# Nanobody design against a RelE/ParE family toxin

Target, a type II toxin-antitoxin system RelE/ParE family toxin from Bacteroidota: MELKIFWSQLAEDQLIDIFQAGVKIAKKIVTDIVDKTIDIDKNPKIGQTEELLKDRKQEFRYLVSSNYKIIYYINLETQRIVIANVFDTRQNPEKLSETK

Starting nanobody, numbered sequentially along the chain: DVQLVESGGGLVQPGGSLRLSCAASGDIFIILLMGWYRQAPGKQRELVATIRSSGRINYADSVKGRFTISRDNAKNTVYLQMNSLRPEDTAVYYCNALAILSDRRVREYWGQGTLVTVSS

All structures and outcomes here were computed, not measured, and real binding may differ.

1. The first design made four binder swaps: I30N, L98F, V106L and R107E. I30 had grazed target E12, L98 lay against target F19, V106 met target V30, T31 and V34, and R107 had no stable partner. Predicted affinity fell sharply. N30 hydrogen-bonded to target E12 and E107 paired with target K27, but L106 lost target T31 and binder I100 left target W7. The bulkier F98 and L106 may have displaced CDR3.

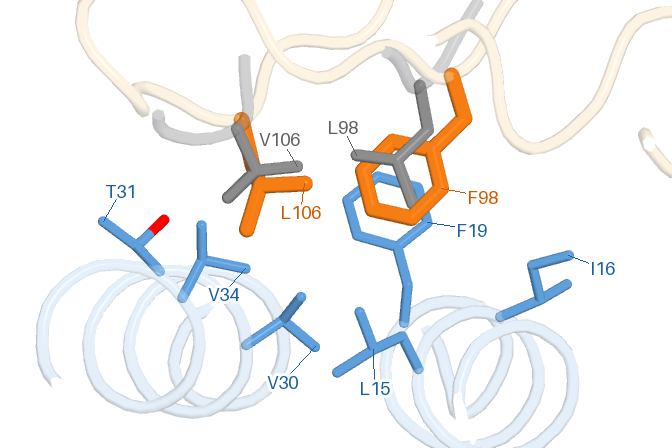
V106L and L98F near target F19, V30 and V34, with old side chains gray, new ones orange and target residues blue. Here and below, any dashes link polar atoms that lie close in one sampled model; the description keeps to bonds found in a majority of the models.

2. L98Y, R105A and E108M came next. L98 and E108 had both touched target F19, E108 formed a salt bridge with target K27, and R105 bridged to target D35 while resting on I38. The design scored far below the start. It could not be placed reliably on the target, possibly because both salt bridges were removed.

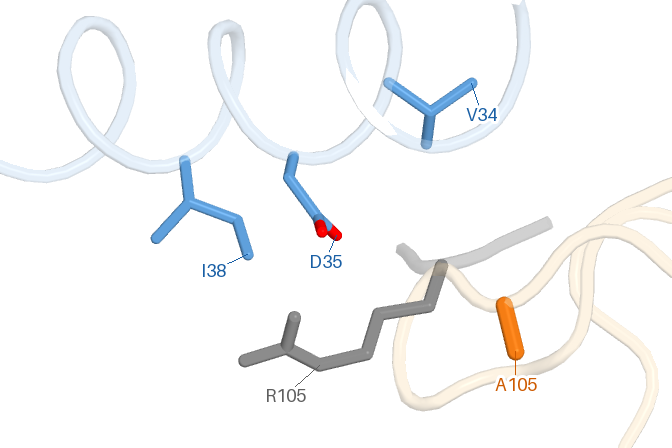
R105A beside target V34, D35 and I38.

3. S53N, S54Q and R56Y in CDR2 were combined with R105M. S53 had hydrogen-bonded to target E12, S54 brushed target Q9 and D13, and R56 and R105 paired with target D17 and D35, respectively. Binding was predicted to weaken greatly. N53 kept its hydrogen bond and Q54 added one to target D13, but Y56 and M105 found no lasting contact. Neutral contacts apparently did not compensate for lost charge pairs.

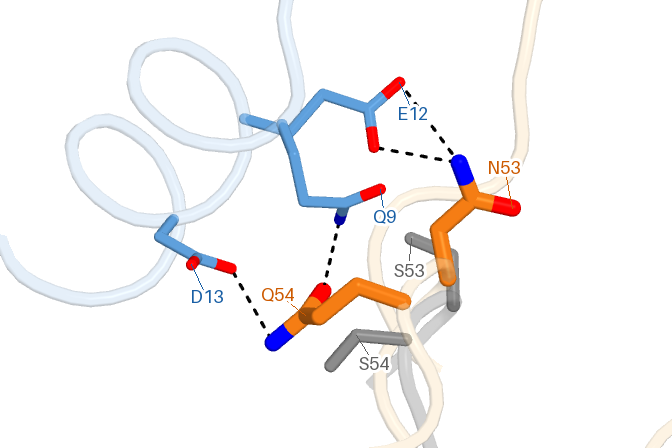
S54Q and S53N with target Q9, E12 and D13.

4. This design carried F29L, L32V and R52I. F29 had skimmed target I5 and W7, L32 sat against target E12 and I16, and R52 engaged target D13, I16, D17 and Q20. Predicted affinity dropped steeply, and the binding geometry was uncertain. R52I was a likely contributor, since isoleucine cannot replace arginine's salt bridges and side-chain hydrogen bonds.

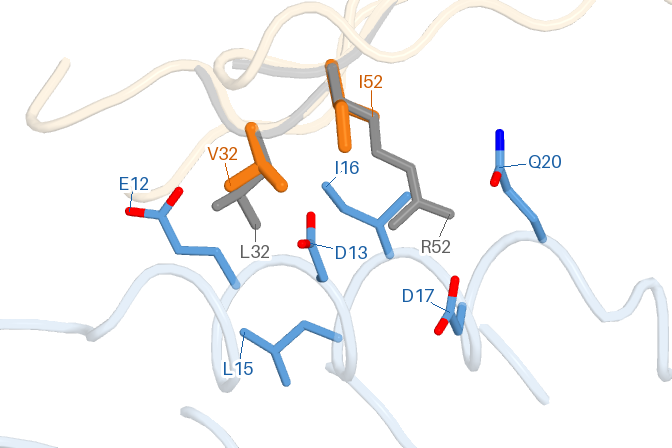
R52I and L32V, overlaid on the earlier design's pose, near target E12, D13, I16 and D17.

5. L32P alone replaced the CDR1 leucine lying against target E12 and I16. It scored below the start. P32 retained only target I16, and contacts shifted as far away as CDR3. Proline's shorter reach and constrained backbone probably reseated the loop.

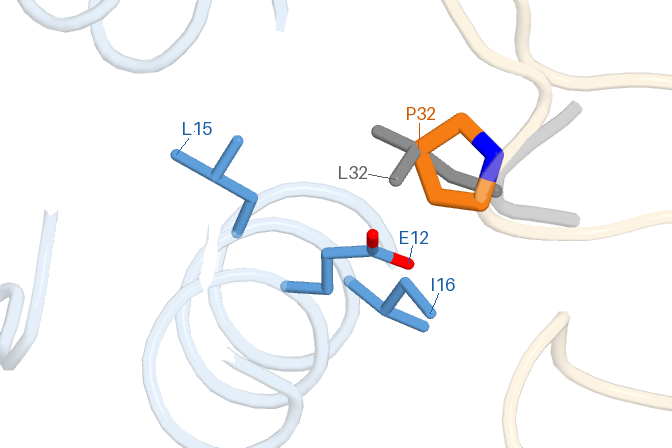
L32P beside target E12, L15 and I16.

6. L33Y, S54Q, R104N and E108K were made together. L33 had covered target I16, F19 and Q20, and S54 lay near target Q9 and D13. R104 reached target I5, the I38 backbone and D41, while E108 met target F19 and K27. The swaps were predicted to weaken binding severely, and no dependable arrangement emerged. Lost salt bridges, repulsion from target K27 or crowding by tyrosine could each have contributed.

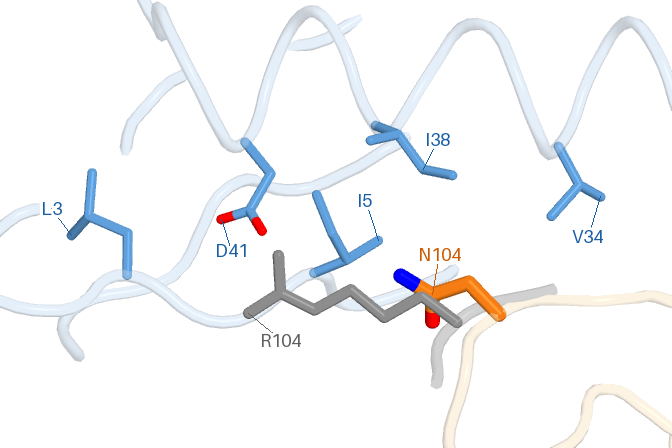
R104N near target I5, I38 and D41.

7. L32V, S54V and L98M changed the leucine on target E12 and I16, the serine near target Q9 and D13, and the leucine on target F19. The design scored far below the start. Its placement was too uncertain for contacts to explain why, though with no charge altered, side-chain shape may have mattered.

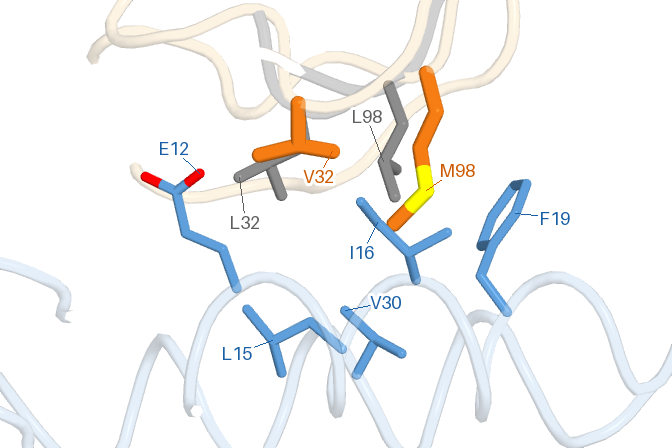
L32V and L98M with target E12, I16 and F19.

8. E108V replaced the glutamate that touched target F19 and paired with target K27. Predicted affinity fell. V108 still met F19, but the salt bridge was gone and binder R107 now sat near the like-charged K27. This suggested that the negative charge was useful here.

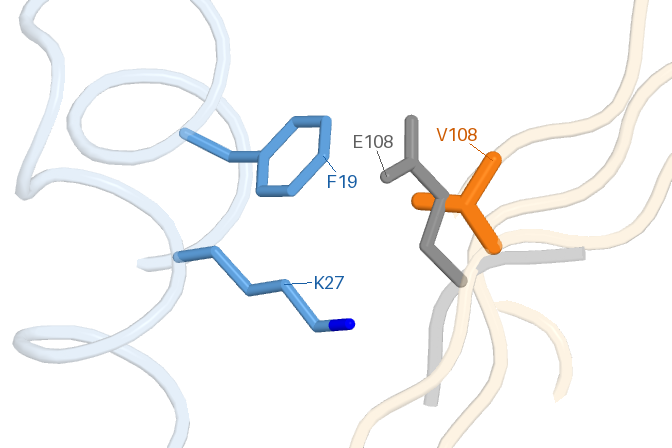
E108V beside target F19 and K27.

9. L98W enlarged the CDR3 residue resting on target F19. The swap was predicted to weaken binding. W98 reached both F19 and target K27, but binder E108 lost F19, and binder R104 and R105 lost contacts with target I38. The large ring may have gained its reach at the expense of the rest of the loop.

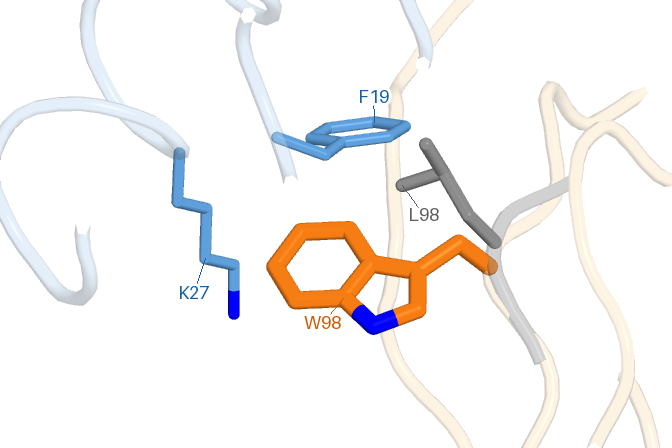
L98W with target F19 and K27.

10. F29V, R105N and V106E followed. F29 had lightly touched target I5 and W7, R105 held target D35 and I38, and V106 sat on target V30, T31 and V34. Predicted affinity fell a long way, with no trustworthy pose. A glutamate on that largely nonpolar patch and the missing salt bridge were both plausible causes.

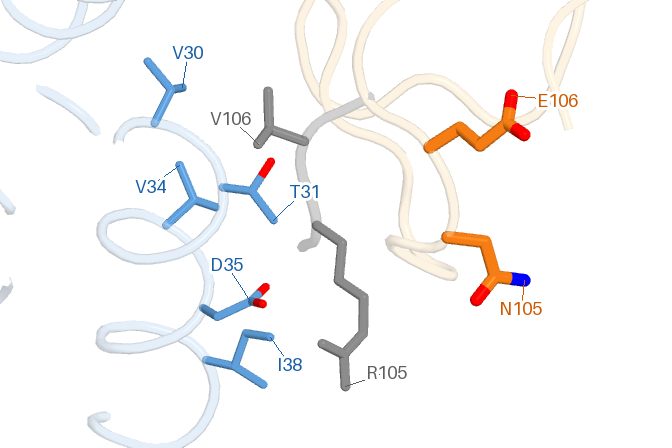
V106E and R105N, overlaid on the earlier design's pose, near target V30, V34, D35 and I38.

11. I30N was tried alone, at the CDR1 position that grazed target E12. Predicted affinity rose, and this became the best design so far. N30 hydrogen-bonded to E12, an interaction that probably explained the gain. The same swap had been part of design 1, where its companions evidently outweighed it.

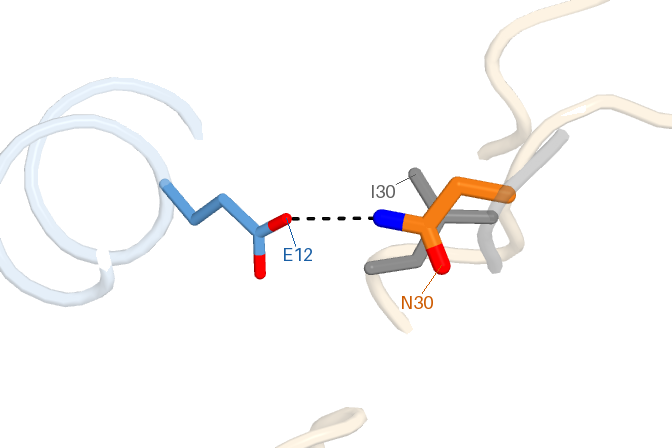
I30N beside target E12.

12. With N30 carried forward, the next swaps were L32H, R105H and E108Q. L32 had contacted target E12 and I16, R105 target D35 and I38, and E108 target F19 and K27. The result scored far below design 11 and could not be positioned with confidence. As in design 2, losing both charged side chains may have been costly, though L32H was not tested separately.

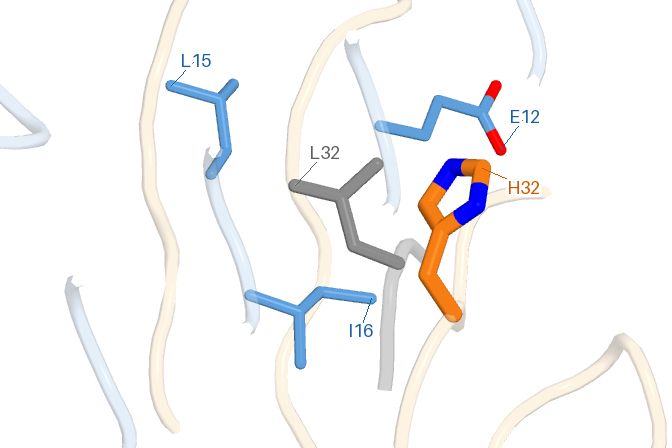
L32H near target E12, L15 and I16.

13. R52K, R104K and V106I each kept the class of side chain. R52 had engaged target D13, I16, D17 and Q20, R104 met target I5, I38 and D41, and V106 lay on target V30 and V34. Together they were predicted to strengthen binding, and all three entered the best design so far. K52 kept only I16 and D17, K104 held I38 and D41, and I106 covered the same valines. Isoleucine may have filled that patch better, but the contacts did not explain the gain.

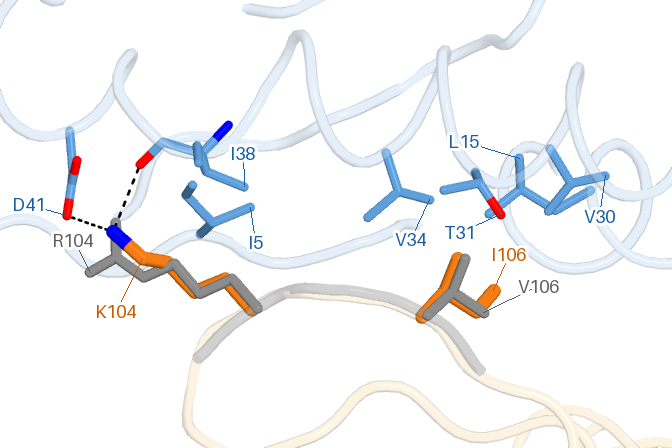
R104K and V106I with target V30, V34, I38 and D41.

14. F29V, N30R and L32R altered CDR1. F29 had brushed target I5, N30 hydrogen-bonded to target E12, and L32 nestled against target E12, L15 and I16. Predicted affinity fell heavily. Both arginines formed salt bridges with E12, but R32 gave up L15 and I16, and binder I100 lost target W7. The added charge pairs seemed a poor trade for hydrophobic packing.

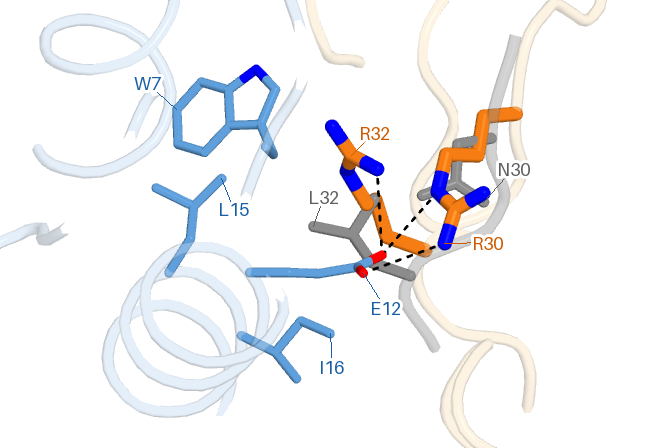
L32R and N30R near target W7, E12, L15 and I16.

15. L98F alone changed the leucine against target F19. It scored far below design 13. F98 kept F19 and added target V30, so the contacts gave no clear reason. Taken with L98W, the result suggested that aromatic rings fitted this space less well than leucine.

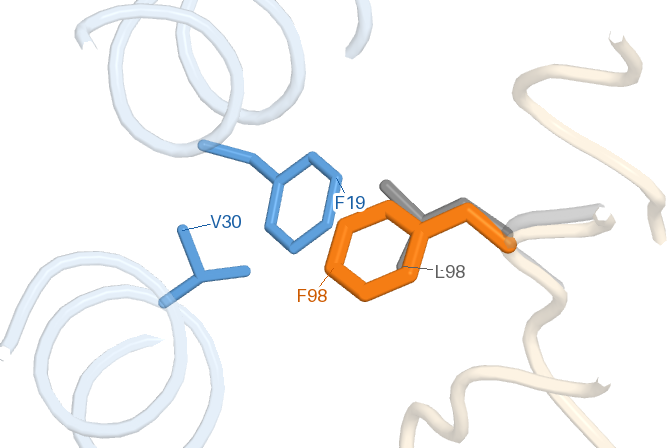
L98F beside target F19 and V30.

16. I106R replaced the isoleucine covering target V30 and V34. Binding was predicted to be much weaker, and the complex had no reliable geometry. A long, charged side chain was probably unsuited to this nonpolar surface, consistent with the glutamate in design 10.

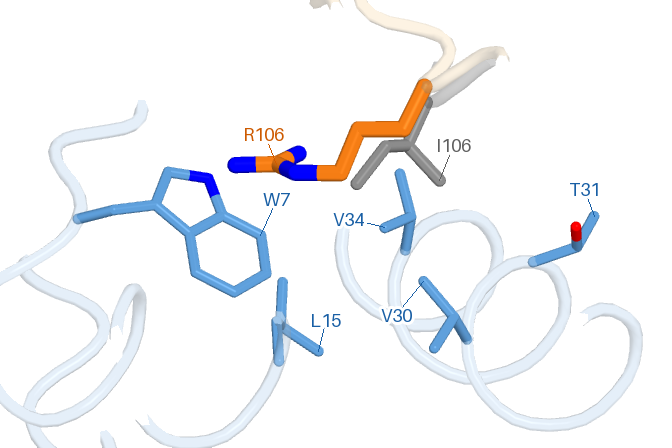
I106R near target V30, T31 and V34.

17. F29Y and R56L were combined with two reversions, N30I and K52R. F29 had grazed target I5, N30 bonded to target E12, K52 met target I16 and D17, and R56 by now had no stable partner. The design scored above design 13 and became the best design so far. R52 regained target D13 and Q20, Y29 skimmed target I5, F6 and W7, I30 only brushed E12, and L56 made no lasting contact. The restored arginine network may have outweighed the lost N30 hydrogen bond, though no swap was isolated.

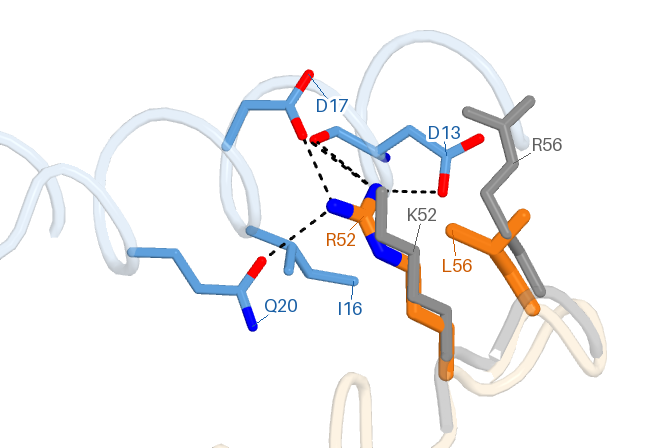
K52R and R56L with target D13, I16, D17 and Q20.

18. E108D shortened the acidic residue touching target F19 and K27. Predicted affinity was essentially unchanged, and the swap was not kept. D108 preserved both contacts, and binder Y29 gained a hydrogen bond to the backbone of target I5. Charge appeared to matter more than length here.

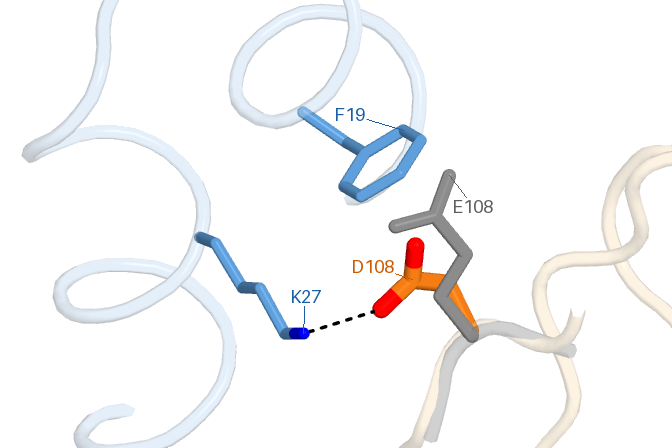
E108D beside target F19 and K27.

Design 17 was the best overall, with a confidently modelled interface and a predicted affinity far above the start. Its net swaps were F29Y, R56L, R104K and V106I.

Final sequence: DVQLVESGGGLVQPGGSLRLSCAASGDIYIILLMGWYRQAPGKQRELVATIRSSGLINYADSVKGRFTISRDNAKNTVYLQMNSLRPEDTAVYYCNALAILSDKRIREYWGQGTLVTVSS

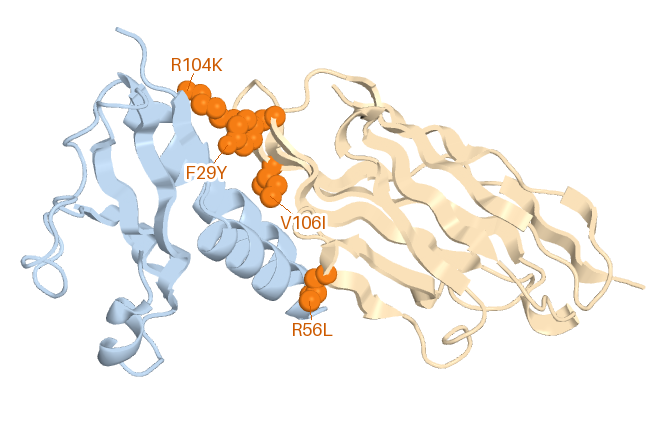
The whole final complex, with the target pale blue, the binder pale orange and the side chains changed by F29Y, R56L, R104K and V106I as orange spheres.

The predictions favored aliphatic side chains against the target's helices: binder L32 and L33 around target I16, L98 on target F19, and isoleucine or valine at 106 on target V30 and V34. Binder I100 met target W7 on the strand but was never varied.

Around that core, they favored complementary charges: arginine at binder 52 for target D13 and D17 (lysine was tolerated in combination), lysine or arginine at 104 for target D41, R105 for target D35, and either acid at 108 for target K27. Binder S53 hydrogen-bonded to target E12, and asparagine at 30 offered a helpful but dispensable bond to the same residue.

The predictions argued against aromatic rings at binder 98, proline at 32, a charge at 106 and loss of the acid at 108. Other replacements of L32, and all replacements of R105, also fared poorly, though only ever alongside other swaps. Extra contacts did not by themselves raise predicted affinity, especially when existing packing or salt bridges were given up.